# A nanobody against a DNA repair methyltransferase

Our target was methylated-DNA--[protein]-cysteine S-methyltransferase, a protein that repairs DNA by moving an alkyl group from a damaged base onto its own cysteine. The site spanned helices and neighbouring loops, where hydrophobic side chains lay beside charged ones.

The target sequence: MNFYQTVYALARQIPRGRVATYGQLALLAGSPRASRVVGGAMRRCPAGAGVPCHRVVGREGRLAPEGTFGPLDEQRLLLEAEGIEITPDRRVDLQKYRWDGTLKTE

The starting nanobody: DVQLVESGGGLVQPGGSLRLSCAASGFISSLSNMGWFRQAPGKEREFIGAIIWKTGKPFYAVSEKGRFTISRDNSKNTLYLQMNSLRPEDTAVYYCAATRSRDYGYEEFNYWGQGTLVTVSS

Folding the sequences together gives this model.
């Protein structure tokens, strides 16, 4: 399984209503220094594959730039639909919403 | 500010077990995470797993297959790594590390121990 496939599999483990950071996914994928590569994987998220890439945010909870997930602010809309509060400067409170990183054993 | 000291490394036969300790001292109450990394010769440093300091709940890298268990003894401010069913490929220097950041990225781990060598060989 290549690194992008590993990162997408990890993203599928993020529960609804929670977020993970690029750095957190890099750690869990076993490549601690690969957070920029994780960002690249999120920007290339495969459409229609059911990968919740919108649940992955940058440092300090920053959402990806508008337009990353479509012509509107889709990341904000999807996160808000999950009950996640987004600040006016497009951040998620990591103390409140960050996934604990617990992987399902199935 | 925070000092981390690993111990418990050594030579062990394949299939054996070893428990590493990381004693934490200094101002540890505000740590976010404390965990274990390892680095085999000529390889990049790998994450093994960490414990969420507030809750004591461990989490592990995706490659971990249940042979390693992370736990904490609050009365001694000590983090443990229990390693079972050891294999020659587990030979590495094992590092304890900690962060105060809630981002959990590698670059946020600012406190590191000196490392303890584990050699798995017949």
């Amino acid at each position: 399984m290549n690194f992008y496939q590993t990162v997408y599999a990890l993203a599928r483990q993020i529960p609804r209503g929670r977020v993970a950071t690029y750095g957190q996914l890099a750690l869990l994928a076993g490549s601690p220094r690969a957070s920029r590569v994780v960002g690249g994987a999120m920007r290339r998220c495969p459409a229609g594959a059911g990968v919740p890439c919108h649940r992955v945010v940058g440092r300090e909870g920053r959402l990806a730039p508008e337009g990353t997930f479509g012509p509107l602010d889709e990341q904000r809309l999807l996160l808000e639909a999950e009950g996640i509060e987004i600040t006016p400067d497009r951040r998620v409170d990591l103390q409140k919403y960050r996934w604990d990183g617990t992987l399902k054993t199935e | 500010d925070v000092q981390l000291v690993e111990s418990g490394g050594g030579l062990v036969q394949p299939g054996g077990s070893l428990r590493l300790s990381c004693a934490a001292s200094g101002f540890i109450s505000s740590l976010s995470n404390m965990g274990w990394f390892r680095q085999a010769p000529g390889k990049e440093r790998e994450f093994i797993g960490a414990i969420i300091w507030k809750t004591g709940k461990p989490f592990y890298a995706v490659s971990e297959k249940g042979r390693f268990t992370i736990s904490r003894d609050n009365s001694k401010n000590t983090l443990y790594l229990q390693m079972n069913s050891l294999r020659p490929e587990d030979t590495a220097v094992y590092y304890c590390a900690a962060t105060r950041s809630r981002d959990y990225g590698y670059e946020e781990f600012n406190y590191w121990g000196q490392g303890t060598l584990v050699t798995v060989s017949s």

Nothing here was measured: the structures were predicted, and every binding outcome was inferred from them. Residues are numbered sequentially along each chain, without an antibody numbering scheme.

At the start, the nanobody's framework residues F37, F47, F59 and V62 covered a patch around target L27 and L28. K57, in the CDR2 loop, formed a salt bridge with target D100, while the CDR3 loop reached target T21, R33, R59 and R98. Each variant was made from the best design so far, the incumbent, and compared with it.

## CDR3 and the target's arginines

We began with Y to E at position 104, where the CDR3 tyrosine lay against target R98 and hydrogen-bonded to it. Predicted affinity hardly moved, and the starting design stayed. The glutamate still rested on R98 and formed a salt bridge with it, so charge pairing may have made up for the missing ring.

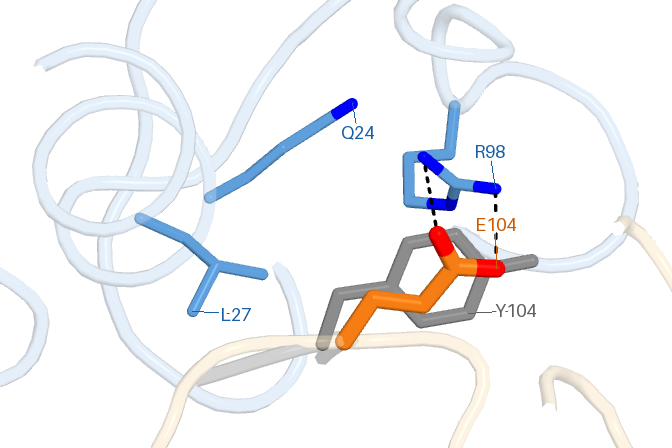
Y to E at position 104, with the old side chain in gray, the new one in orange and target Q24, L27 and R98 in blue. In every panel, a dashed line is a polar contact in that particular model; a bond that most other predictions lack is treated as absent in the text.

Next came E to D at position 107, whose glutamate only grazed target S35 and R59. The modelled interaction was about as strong as before, and the replacement was not kept. The aspartate found no steady partner, and binder D103 stopped resting on R59. Shortening a peripheral side chain while keeping its charge apparently mattered little.

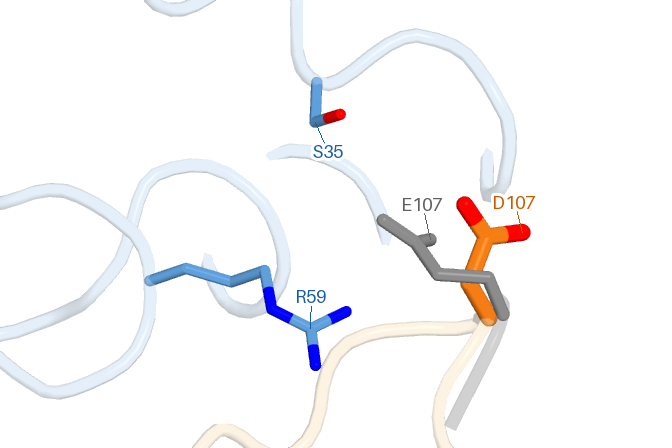
E to D at position 107, beside target S35 and R59.

G to S at position 105 added a side chain where glycine had just brushed target G23 and L27. This left the prediction essentially level and the incumbent in place. The serine settled against G23, suggesting room for a small group but little reward for it.

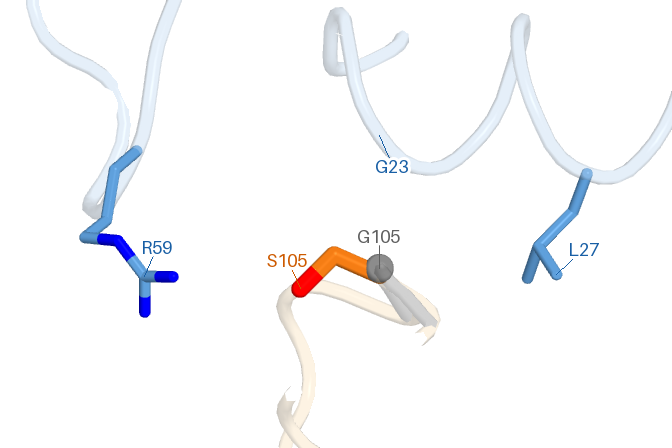
G to S at position 105, with target G23, L27 and R59.

Then came E to Y at position 108, replacing a glutamate that formed a salt bridge with target R59. Predicted affinity was higher, and this variant became the incumbent. The tyrosine lay against R59 and hydrogen-bonded to both it and target E60. Elsewhere, binder R102 gained contact with target L94, and binder F109 with target L27. A neutral, polar ring may have suited these adjacent opposite charges better than an acid, which complemented only one.

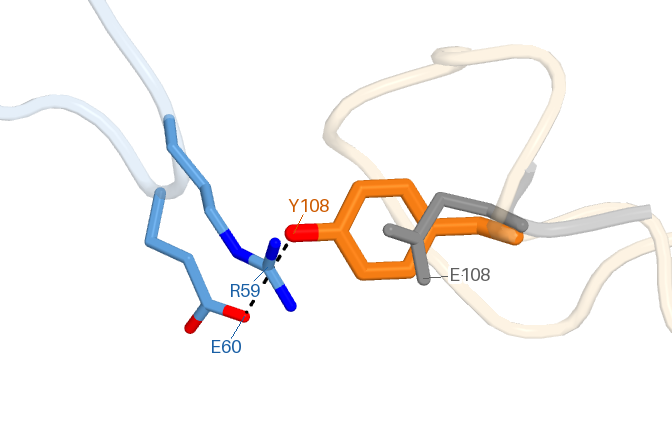
E to Y at position 108, facing target R59 and E60.

With Y108 in place, E to R at position 107 reversed the charge of a residue that only skimmed target R59. The predicted loss was large, and the glutamate stayed. No reliable binding arrangement emerged, leaving no contacts to interpret. Repulsion from R59 was a plausible cause, consistent with the earlier tolerance of aspartate.

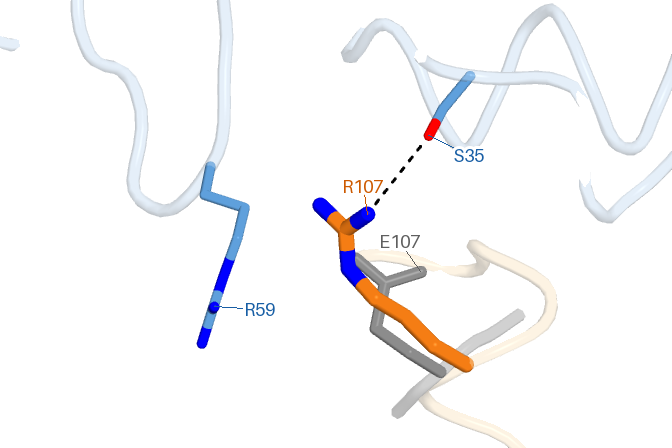
E to R at position 107, near target S35 and R59.

## CDR3 beside target P32 and R33

Y to F at position 106 removed the hydroxyl from a ring resting on target P32 and R33. The modelled interaction got weaker, so the tyrosine was retained. Phenylalanine touched the same pair, but binder Y108 lost its hydrogen bond to target E60. The hydroxyl may have helped position the loop, although the hydrogen bond from Y106 to R33 seen at the start was already absent in the incumbent.

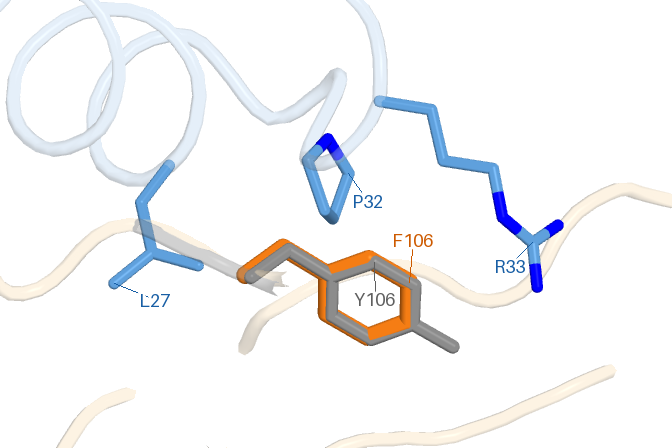
Y to F at position 106, with target L27, P32 and R33.

Y to I at position 106 offered target P32 and R33 a branched aliphatic side chain in place of that ring. Predicted affinity was far lower, and the variant was dropped. Isoleucine still touched both, but binder R102 lost target L94, and binder D103 lost its packing and side-chain hydrogen bond with target T21. The different shape probably disturbed how the rest of CDR3 sat.

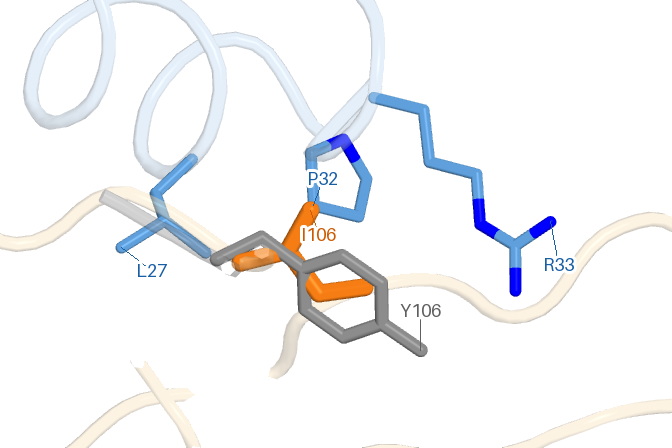
Y to I at position 106, with target L27, P32 and R33.

## CDR3 around target T21, E60 and R98

The next replacement was D to H at position 103. This aspartate nestled against target T21, hydrogen-bonded to it through both backbone and side chain, and also bonded to the backbone of target E60. The result was a large predicted loss, and the incumbent stood. The complex could not be modelled with confidence; perhaps a bulkier ring could not fit the aspartate's polar network.

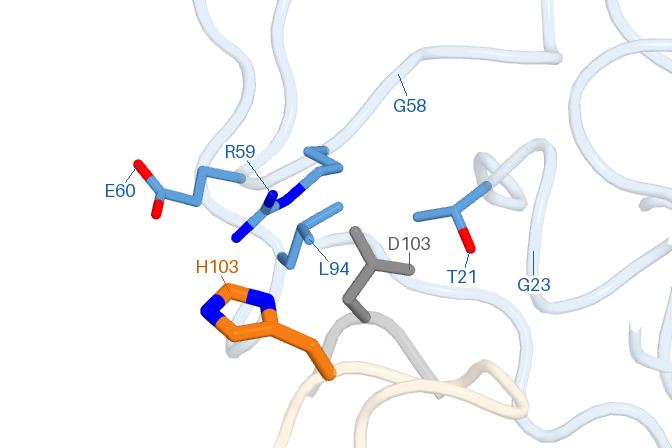
D to H at position 103, among target T21, R59, E60 and L94.

One variant combined R to N at position 102 with Y to R at position 108. The old arginine touched target L94 and Q95 and bonded through its backbone to target R98, while the tyrosine engaged target R59 and E60. Together they weakened the modelled interaction, and neither was kept. N102 held only the backbone bond. R108 formed a salt bridge with E60 but brought positive charge close to R59, and binder D103 lost a hydrogen bond to target T21. Either lost packing or repulsion could have contributed.

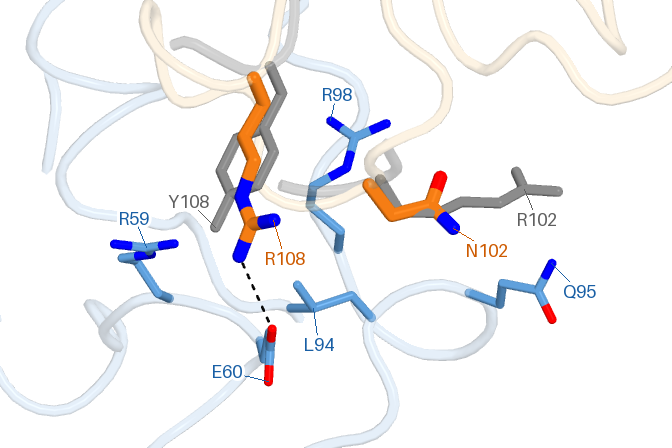
R to N at position 102 and Y to R at position 108, with target R59, E60, L94, Q95 and R98.

Y to Q at position 104 replaced a ring that now lay against target Q24 and R98 and hydrogen-bonded to R98. Predicted affinity came out lower, so the tyrosine remained. Glutamine touched and hydrogen-bonded to both residues, and also bonded to the backbone of target D100. However, binder D103 and Y108 lost their hydrogen bonds to target E60. The local gains may have come at the expense of the wider loop's fit.

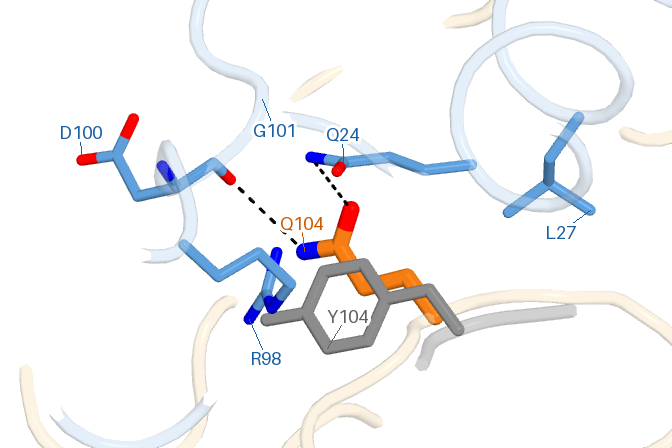
Y to Q at position 104, with target Q24, R98 and D100.

Y to R at position 104 came paired with F to V at position 109, changing the rings that met target Q24 and R98, and target L27, respectively. The modelled interaction got much weaker, and both were discarded. There was no dependable pose to inspect. Positive charge near R98 and reduced cover for L27 were both possible causes.

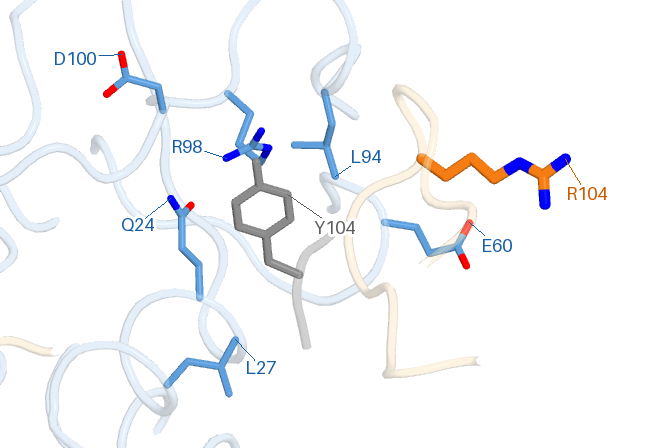
Y to R at position 104, with the variant laid onto the earlier design's pose beside target Q24, L27 and R98.

Another pair was Y to F at position 104 and Y to L at position 106, where the tyrosines had rested on target Q24 and R98, and on target P32 and R33. A predicted loss followed, leaving the incumbent unchanged. Both new residues kept that packing, and F104 added contact with target L27 and backbone hydrogen bonds to target T21 and Q24. Among other shifts, binder D103 lost its backbone bond to T21. The loop seemed to have resettled, though neither replacement could be blamed alone.

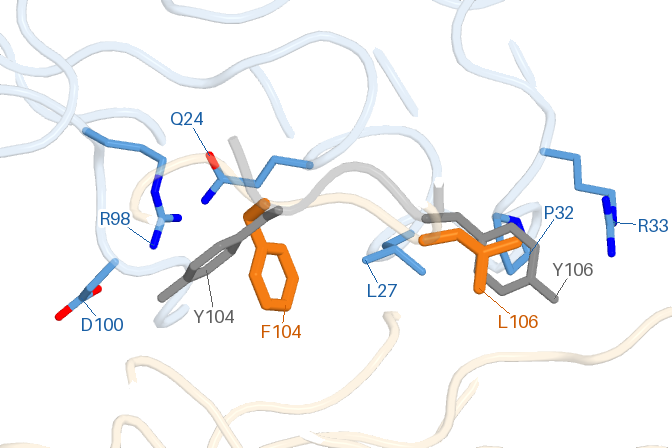
Y to F at position 104 and Y to L at position 106, with target Q24, L27, P32, R33 and R98.

D to S at position 103 shortened the residue that bonded to target T21 and the backbone of target E60. Predicted affinity fell sharply, and the aspartate was retained. Serine made only glancing contact with T21, E60 and target L94, and binder Y108 lost its bond to E60. Avoiding bulk was evidently not enough; the position seemed to need aspartate's reach and bonding geometry.

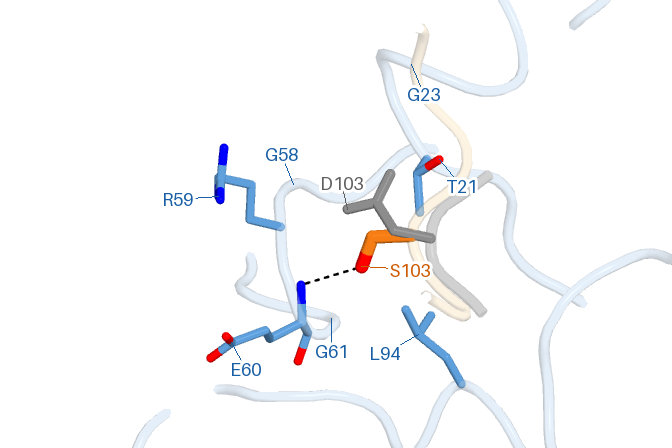
D to S at position 103, among target T21, E60 and L94.

Next, Y to W at position 104 enlarged the ring against target Q24 and R98, while Y to S at position 108 removed the one engaging target R59 and E60. The modelled interaction was roughly unchanged, and the incumbent held. Tryptophan lay against Q24, R98 and target D100, whereas serine had no lasting contact. A gain at one position may have offset a loss at the other, or both may have mattered little.

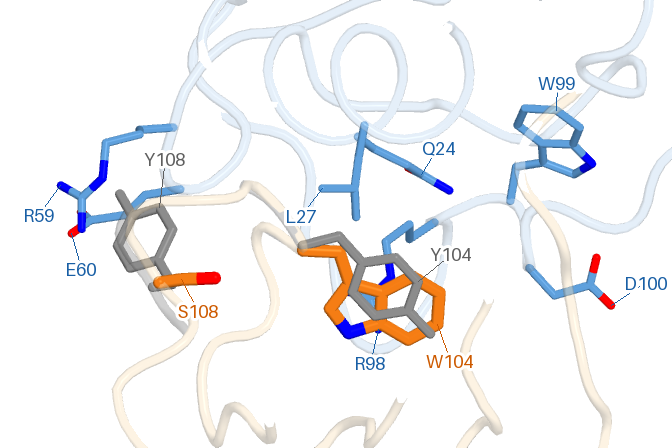
Y to W at position 104 and Y to S at position 108, with target Q24, R59, E60, R98 and D100.

R to W at position 102 and D to Y at position 103 put aromatics where arginine had met target L94, Q95 and R98, and aspartate had met target T21 and E60. Predicted affinity was much lower, and the pair was set aside. The nanobody could not be placed reliably. Losing the aspartate was a likely cause, given the earlier variants, but the tryptophan may have contributed.

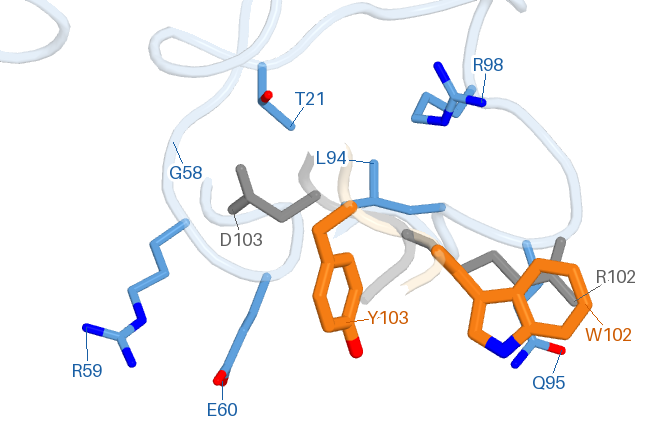
R to W at position 102 and D to Y at position 103, with target T21, E60, L94, Q95 and R98.

## The CDR loops across the site

I to N at position 52, in CDR2, came with R to H at position 102. The isoleucine had touched target D100, and the arginine target L94 and Q95, with a backbone bond to target R98. The modelled interaction got stronger, and both replacements entered the incumbent. Histidine preserved the arginine's contacts, while asparagine made no steady ones. The contacts did not explain the gain, and neither replacement was tried alone.

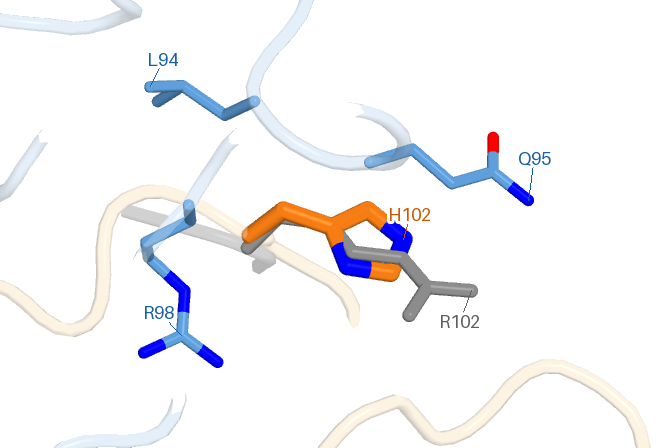
R to H at position 102, with target L94, Q95 and R98.

F to H at position 109 changed the CDR3 ring that leaned on target L27. This brought a large predicted loss, so phenylalanine stayed. No trustworthy pose was obtained. A smaller, more polar ring was probably a poor partner for leucine, in keeping with the loss in the earlier pair that put valine here.

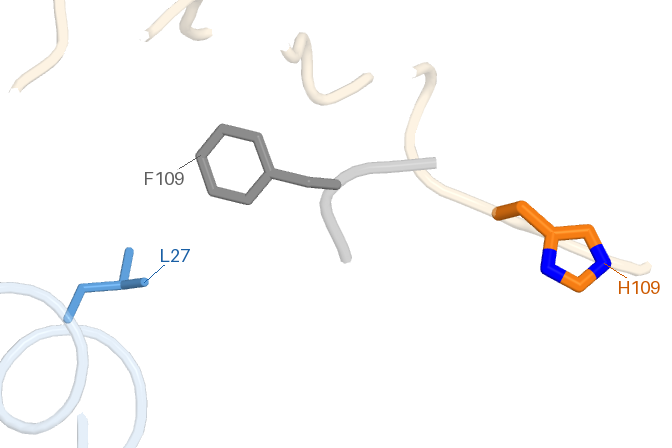
F to H at position 109, with the variant laid onto the earlier design's pose beside target L27.

In CDR1, N to A at position 33 trimmed a residue that only brushed target R98. Predicted affinity was far higher, making this the new incumbent. Alanine itself had no steady target contact. In the framework, binder F37 regained contact with target P32 and binder V62 with target L10, while binder F59 lost target L28. The effect was probably indirect, with the smaller side chain letting neighbouring parts of the nanobody settle better.

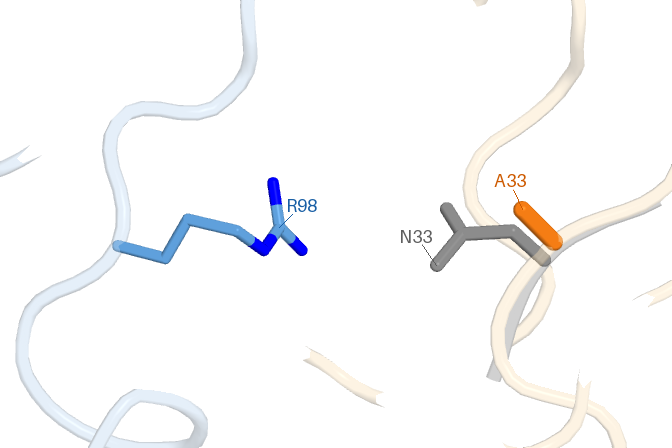
N to A at position 33, with target R98.

D to N at position 103 removed the charge from a residue that bonded to target T21 and the backbone of target E60, but also sat near E60's negative side chain. The modelled interaction got weaker, and the aspartate was kept. Asparagine preserved the bonds involving backbone and added one to E60, yet lost the packing and side-chain bond with T21. Binder Y108 also let go of E60. Those losses apparently outweighed any relief from repulsion, as well as a new salt bridge between binder E44 and target R33.

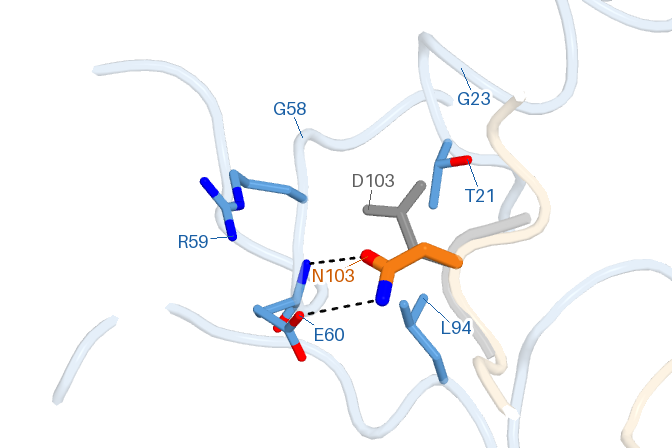
D to N at position 103, among target T21, R59 and E60.

## The interface as a whole

The best design carried N to A at position 33, I to N at position 52, R to H at position 102 and E to Y at position 108. Its predicted affinity was far higher than that of the start, and its interface was modelled with confidence.

Its sequence: DVQLVESGGGLVQPGGSLRLSCAASGFISSLSAMGWFRQAPGKEREFIGAINWKTGKPFYAVSEKGRFTISRDNSKNTLYLQMNSLRPEDTAVYYCAATRSHDYGYEYFNYWGQGTLVTVSS

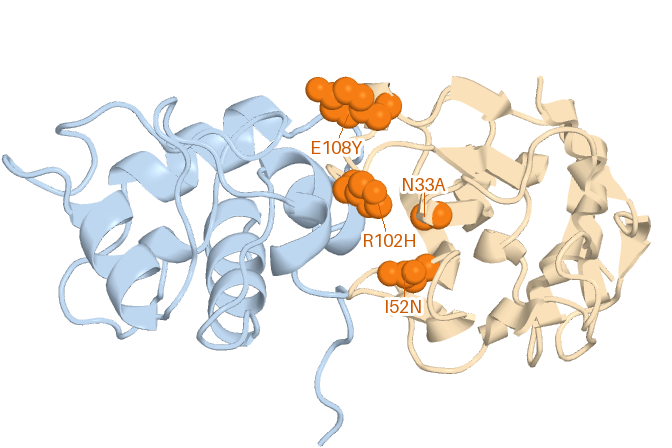
The whole final complex, with the target in pale blue, the binder in pale orange and side chains that differ from the start as orange spheres.

So what did this target want from a binder? The predictions favored aspartate at binder position 103, bonded to target T21 and the E60 backbone, with aromatic residues nearby: tyrosine at 104 against target Q24 and R98, tyrosine at 106 against target P32 and R33, tyrosine at 108 across target R59 and E60, and phenylalanine at 109 on target L27. Position 104 allowed some variation. They also favored an acid at 107, which ended in a salt bridge with R59, a small alanine at 33, and N52 with H102 as a pair. The hydrophobic framework patch and binder K57's salt bridge supported the modelled interface, though neither was varied.

The predictions argued against replacing binder D103, even with asparagine, and against positive charge at 107, a polar ring at 109, or giving up the hydroxyl or ring at 106. Extra hydrogen bonds at one position were no assurance of a predicted gain when the rest of the loop lost its hold.